Student: What is the target, and where does the binder sit?

Tutor: It is an ETS domain-containing protein from the coelacanth Latimeria chalumnae, possibly just one domain. The binder, a nanobody, covers a largely helical, leucine-rich site with polar and charged residues around it. Every structure and binding outcome here comes from computational prediction, not measurement.

Student: The target sequence is: SGPIQLWQFLLELLLDRSTQSVISWTGDGWEFKLSDPNEVAKLWGRRKNKPKMNYEKLSRGLRYYYHKNIIHKTGGKRYVYRFVCDVQSLLGKTAEELHAILDVRARDQN

The starting nanobody, numbered sequentially rather than by an antibody scheme, is: QVQLQESGGGLVQAGGSLRLSCAASGSIDDIAFLGWYRQAPGKLRELVAAILFRVLLVYADSVKGRFTISRDNAKNTVYLQMNSLKAEDTAVYYCNARTLEDIDLYQYWGQGTQVTVSS

Co-folded model of the target and the binder:
């Protein structure tokens, strides 16, 4: 195993009820929103020991994933992304099952 | 690489308790999924309980309130505490781990431990 990757960290936060105010599932499959992108970047910087981490740098990391088919940007919605890798096989749950466990409800993302 | 060794199975009367252990070689902090499946004769293997990314505990509906999954990082061990056992809990219980190397998913299974609940 190697050091934690950004996409794995984001998934970890999305599974943690205590961070739902800063990053959450939208309720549409594996789509998620960074409700507080600066706080997410701060948490990521803390995890990687990079105190100068910010959303601009984090978002460049997310754009790297588009080519690798790990995460894609949801067009027309600010701070909204979607896992396109096989999260279901990793977690052993469908998105709908996970949403039920975490009490996720579909929300207006504007 | 992860190798998994289960222990703690056996014969127990209905209403009794057992604790299963699964010892893992390597660091379980790098494991994205760590949990227990079971398979009764003539049935498909089913998820019983799991710990996802060290933060989310999930359970099959049939075991909620009776089974508790936990882990001890110092011993690289995951536990399944099984209380109020029923005949329908009789099965071979398998430890399962899923790890990532970059985006590649790897699964590991233990050999299984038999749990038999007598009425």
């Amino acid at each position: 195993s190697g050091p934690i990757q950004l996409w794995q960290f984001l998934l970890e936060l999305l599974l943690d009820r205590s961070t739902q105010s800063v990053i959450s599932w939208t309720g549409d499959g594996w789509e998620f929103k960074l409700s507080d992108p600066n706080e997410v970047a701060k948490l990521w910087g803390r995890r990687k020991n990079k105190p100068k981490m910010n959303y601009e740098k984090l978002s460049r990391g997310l754009r790297y994933y588009y080519h690798k088919n790990i995460i894609h940007k949801t067009g027309g919605k600010r701070y909204v992304y979607r896992f396109v890798c096989d999260v279901q096989s990793l977690l052993g749950k469908t998105a709908e099952e996970l949403h039920a466990i975490l009490d996720v409800r579909a929300r207006d993302q504007n | 690489q992860v190798q998994l060794q289960e222990s703690g199975g056996g014969l127990v009367q209905a209403g009794g308790s057992l604790r299963l252990s699964c010892a893992a070689s390597g660091s379980i902090d790098d494991i994205a999924f760590l949990g227990w499946y079971r398979q009764a004769p003539g049935k498909l293997r089913e998820l019983v309980a799991a710990i996802l990314f060290r933060v989310l505990l999930v359970y099959a509906d049939s075991v909620k309130g009776r089974f508790t999954i936990s882990r001890d990082n110092a011993k690289n061990t995951v536990y399944l505490q099984m209380n109020s056992l029923k005949a329908e809990d009789t099965a071979v219980y398998y430890c399962n781990a899923r790890t990532l190397e970059d985006i590649d998913l790897y699964q590991y299974w233990g050999q299984g431990t038999q749990v038999t609940v007598s009425s």

What happens with leucine in place of Ile103, in the binder's CDR3?

Tutor: Predicted binding is stronger, and this mutant becomes the parent. Isoleucine lies against target Trp7 and Ile70, while leucine reaches Asn69 and Cys85 instead. Moving the branch farther from the backbone may suit this spot. Binder Asp29 also gains a salt bridge to target Arg47.

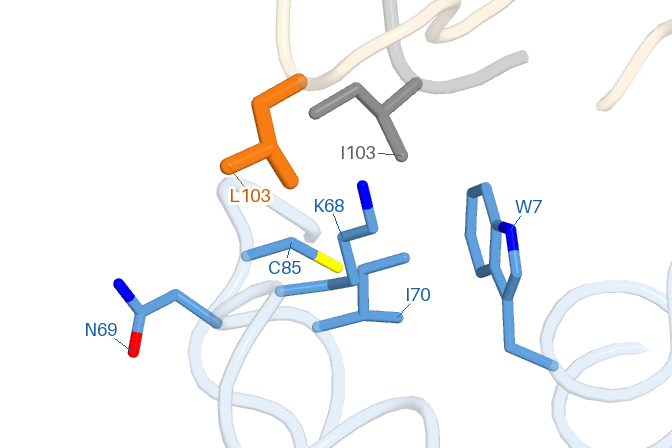
Leucine (new, orange) in place of Ile103 (old, gray), with target Trp7, Asn69, Ile70 and Cys85 in blue. Here and below, any dashes link polar atoms that lie close in one sampled model; the description keeps to bonds found in a majority of the models.

Student: And tyrosine in place of Leu52, in CDR2?

Tutor: That is a large predicted loss. Leucine only grazes target Leu15 and Leu91. Tyrosine rests on Leu91 and hydrogen-bonds to its backbone, but binder Ala32 loses target Leu90, and binder Arg98 loses its hydrogen bond to target Ser89. The ring may push its neighbors out of position.

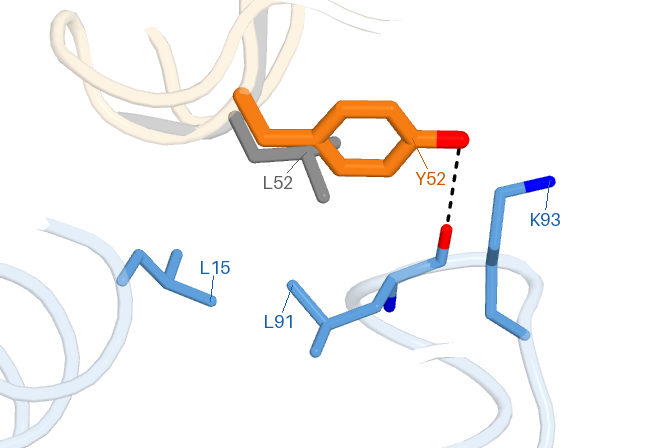
Tyrosine in place of Leu52, with target Leu15, Leu91 and Lys93.

Student: What about phenylalanine in place of Leu56, in the same loop?

Tutor: It is predicted to bind far worse. Leucine nestles among target Leu15, Ile101 and Leu102. The mutant cannot be placed reliably, so I can only infer that a rigid ring fits this hydrophobic patch poorly.

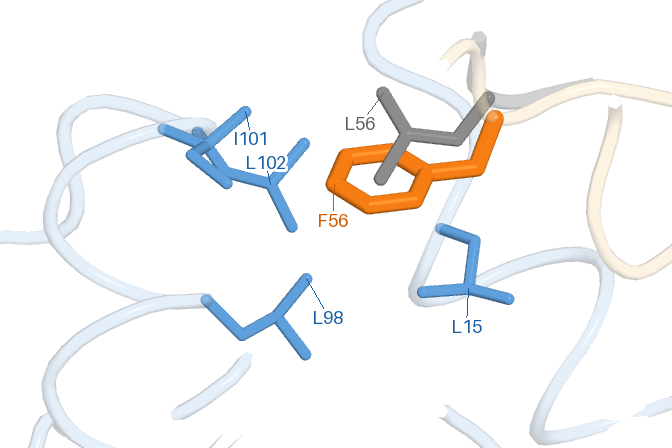
Phenylalanine in place of Leu56, with target Leu15, Leu98, Ile101 and Leu102.

Student: How does proline in place of Leu52 fare?

Tutor: The calculation strongly disfavors it and finds no dependable binding arrangement. Leucine's contact with the target is light, so the cost may lie in CDR2's shape: proline restricts the backbone and removes an amide hydrogen.

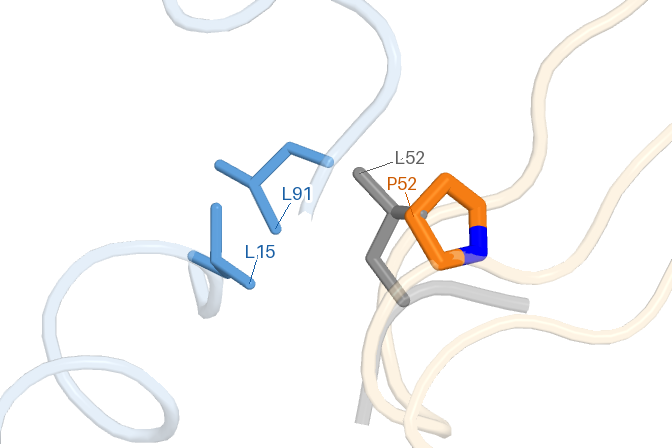
Proline in place of Leu52, with target Leu15 and Leu91.

Student: And leucine in place of Arg98, in CDR3?

Tutor: Predicted binding is much weaker. Arginine hydrogen-bonds to the backbone of target Ser89 and leans on Leu90. Leucine's side chain cannot make that bond, a plausible cause, although the mutant's own contacts are uncertain.

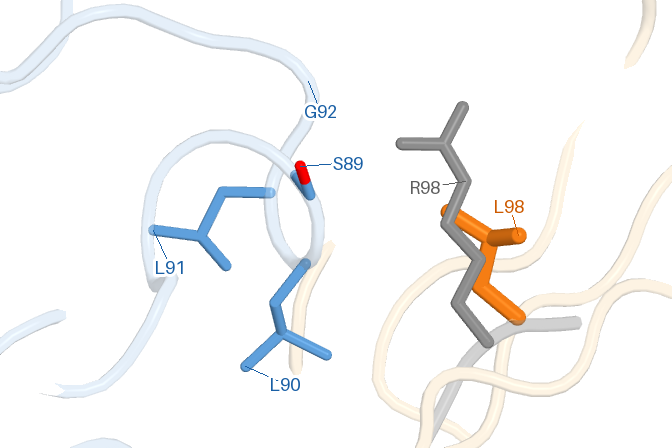
Leucine in place of Arg98, with target Ser89, Leu90 and Leu91.

Student: What does tryptophan in place of Arg54 do in CDR2?

Tutor: It is computed to be very unfavorable. Arginine sits near target Arg47, so removing its positive charge might seem helpful. But tryptophan finds no lasting partner, and binder Asp29 and Asp30 lose their contacts with target Arg47 and Gly2, respectively. The bulky ring seems to offer nothing in return.

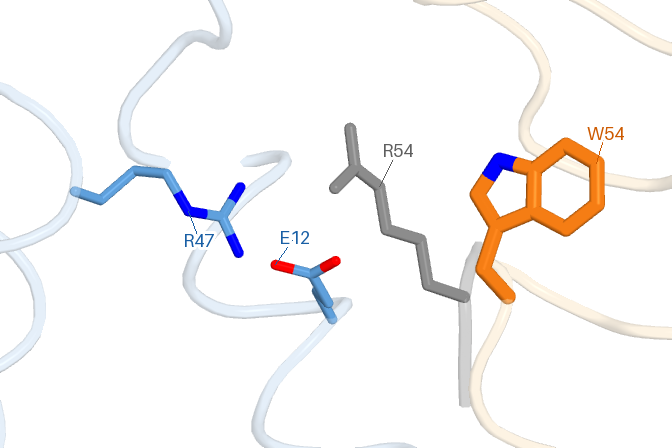
Tryptophan in place of Arg54, with target Glu12 and Arg47.

Student: In CDR1, what about leucine in place of Phe33?

Tutor: A large loss is predicted. Phenylalanine presses against target Leu91, whereas leucine only skims Leu90 and Leu91. Both side chains are hydrophobic, so the ring's reach and breadth probably matter.

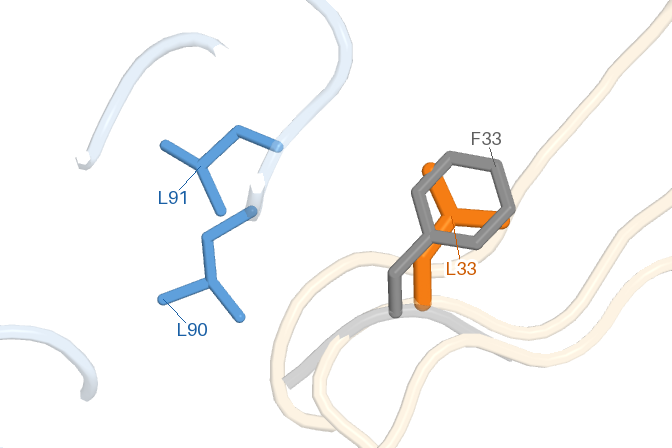
Leucine in place of Phe33, with target Leu90 and Leu91.

Student: And tyrosine in place of Val58, in CDR2?

Tutor: This mutant is predicted to bind much worse. Valine touches target Lys93; tyrosine keeps that contact, adds a hydrogen bond to it and reaches target Ile101. Binder Asp29 and Asp30 lose contacts elsewhere, but nothing local explains the result.

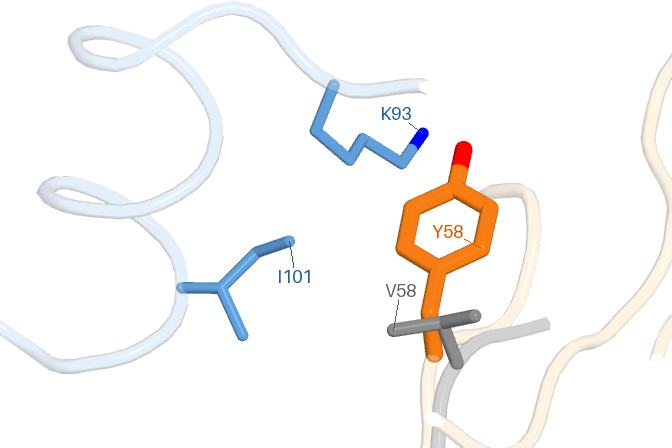
Tyrosine in place of Val58, with target Lys93 and Ile101.

Student: What comes of threonine in place of Ile31, in CDR1?

Tutor: Predicted binding is weaker. Isoleucine just brushes target Ser1, and threonine holds no consistent contact. Perhaps a smaller, more polar residue supports the loop less well.

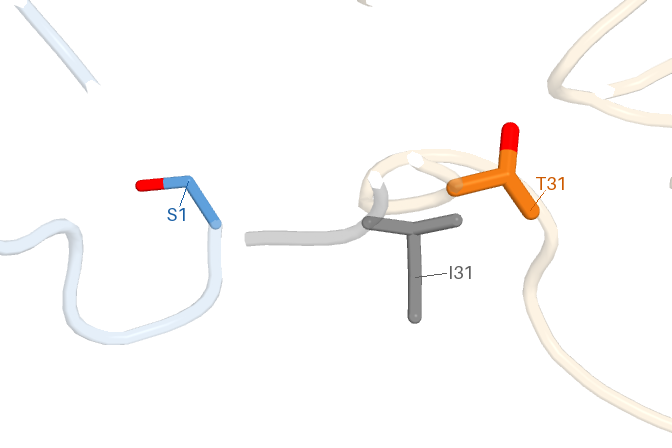
Threonine in place of Ile31, with target Ser1.

Student: How about glycine in place of Leu52?

Tutor: It is heavily disfavored by the calculation, with no trustworthy placement on the target. Glycine removes the side chain beside target Leu15 and Leu91 and frees the backbone, which could loosen CDR2.

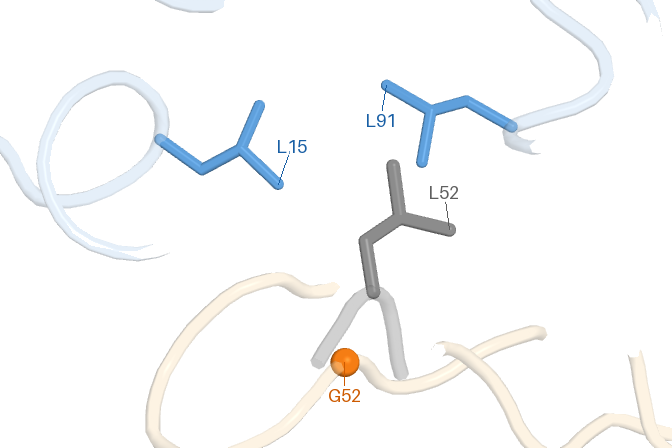
Glycine in place of Leu52, overlaid on the parent's pose, with target Leu15 and Leu91.

Student: And phenylalanine in place of Leu52?

Tutor: Predicted binding is far weaker, and the bound arrangement is again unclear. With two rings, proline and glycine all disfavored, leucine's size and shape seem to matter more than its slight contact with the target suggests.

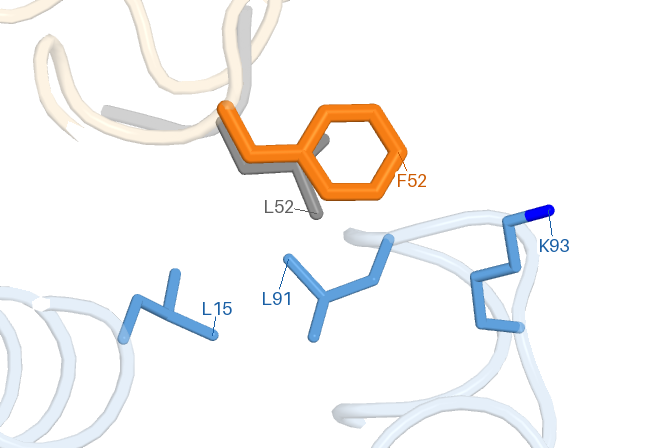
Phenylalanine in place of Leu52, with target Leu15, Leu91 and Lys93.

Student: What happens with isoleucine in place of Leu100, in CDR3?

Tutor: That gives a predicted loss. Leucine meets target Trp7, Cys85 and Leu90, and isoleucine gives up Cys85. Branching next to the backbone may fill this space less well.

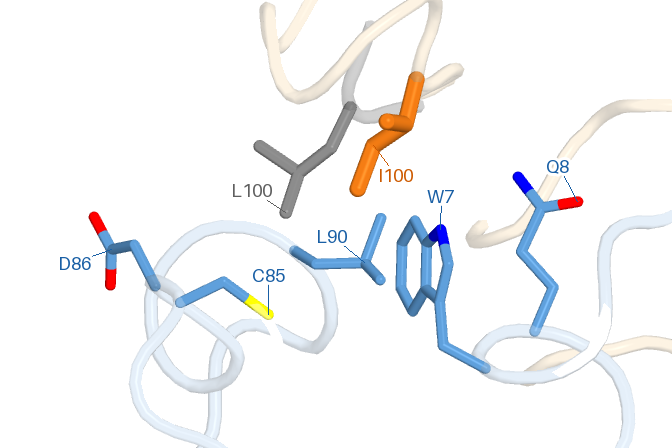
Isoleucine in place of Leu100, with target Trp7, Cys85 and Leu90.

Student: And glutamine in place of Phe53, in CDR2?

Tutor: The calculation favors it, so it joins Leu103 in the parent. Phenylalanine contacts target Gln8, Leu11, Glu12, Leu15 and Leu91. Glutamine still lies along Leu11, Glu12 and Leu15 and hydrogen-bonds to the backbone of Gln8, which may repay the lost ring. Binder Asp29's salt bridge disappears here too, so its absence alone is unlikely to explain the earlier losses.

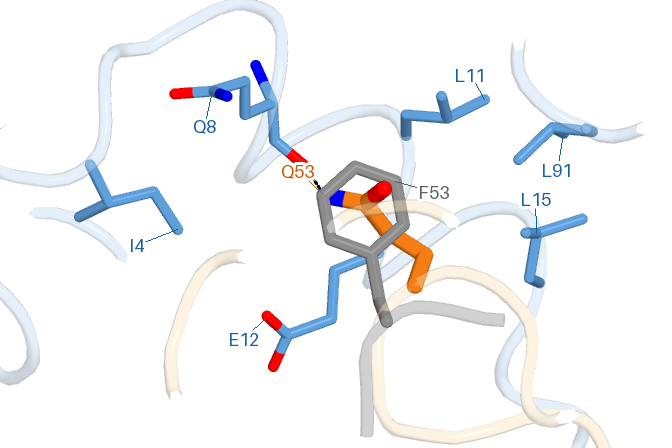
Glutamine in place of Phe53, with target Gln8, Leu11, Glu12, Leu15 and Leu91.

Student: What about phenylalanine in place of Ile31?

Tutor: It is a predicted gain and is carried forward. Neither side chain keeps steady contact with the target, though binder Asp30 now settles against target Ser1. Hydrophobic bulk may support CDR1, which would also fit the threonine result, but direct contacts do not explain it.

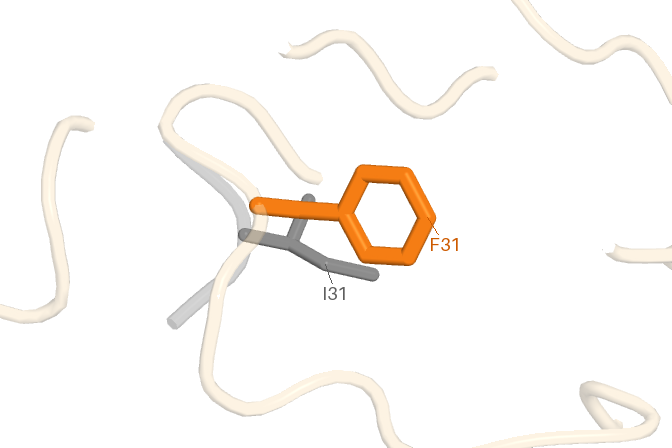
Phenylalanine in place of Ile31, with no target residue close enough to be drawn.

Student: How does glycine in place of Asp30, next door, fare?

Tutor: Predicted binding is essentially unchanged, so the parent keeps aspartate. Aspartate touches target Ser1 and hydrogen-bonds to its backbone, while glycine merely grazes target Gln8. That bond to a probably mobile chain end appears to be worth little.

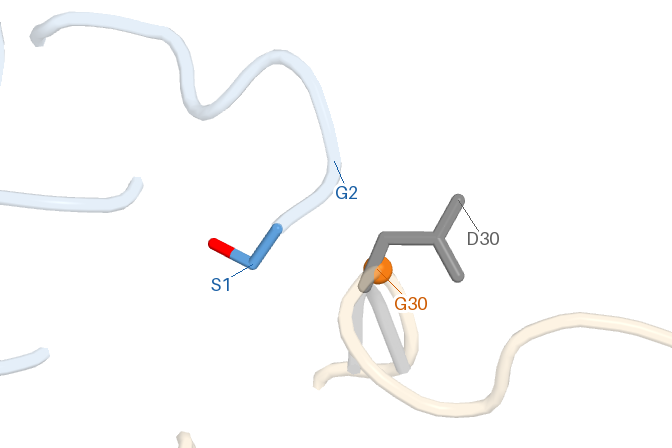
Glycine in place of Asp30, with target Ser1 and Gly2.

Student: And tyrosine in place of Leu56?

Tutor: It is computed to be highly unfavorable. Of leucine's target partners, Leu15, Ile101 and Leu102, tyrosine retains only Ile101, and binder Leu52 loses its contact with target Leu91. As with phenylalanine, a ring seems ill suited to this patch.

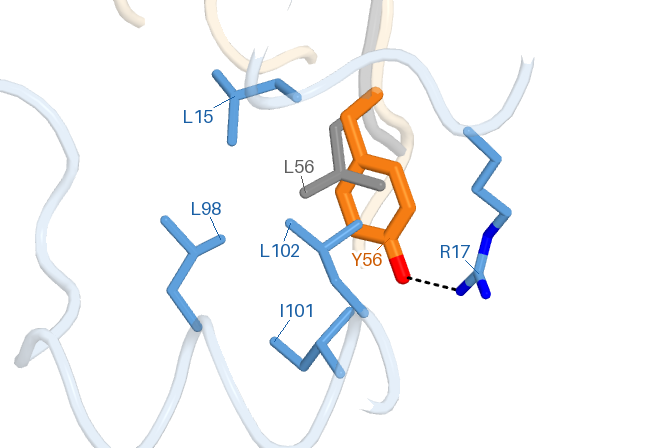
Tyrosine in place of Leu56, with target Leu15, Ile101 and Leu102.

Student: Which design is best overall?

Tutor: The one carrying Phe31, Gln53 and Leu103. It is predicted to bind far better than the starting nanobody, with a confidently modelled interface.

Its sequence is: QVQLQESGGGLVQAGGSLRLSCAASGSIDDFAFLGWYRQAPGKLRELVAAILQRVLLVYADSVKGRFTISRDNAKNTVYLQMNSLKAEDTAVYYCNARTLEDLDLYQYWGQGTQVTVSS

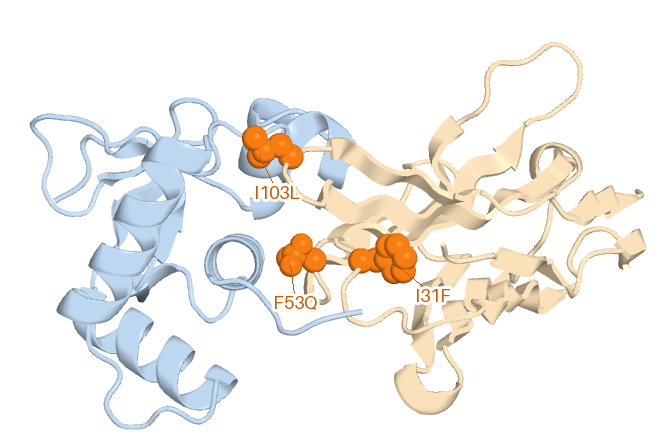
The final complex, with the target pale blue, the binder pale orange and the mutated side chains as orange spheres.

Student: So what does this target want from a binder?

Tutor: The predictions favor closely fitted hydrophobic side chains: binder Leu56 against target Leu15, Ile101 and Leu102; binder Leu100 against target Trp7, Cys85 and Leu90; and binder Phe33 and Leu52 against target Leu91. Among these, they favor polar side chains that bond to the target's backbone, Gln53 to target Gln8 and Arg98 to target Ser89.

They also prefer leucine to isoleucine at binder position 103, and phenylalanine at 31, perhaps for loop support. Valine stays at 58 and arginine at 54, where it forms a salt bridge with target Glu12 in the final design.

They disfavor the rings tried at binder positions 52, 54, 56 and 58, proline or glycine at 52, and the smaller residues tried at 31, 33 and 98. An extra hydrogen bond is not enough by itself; the predictions seem to reward one only when the side chain also fits.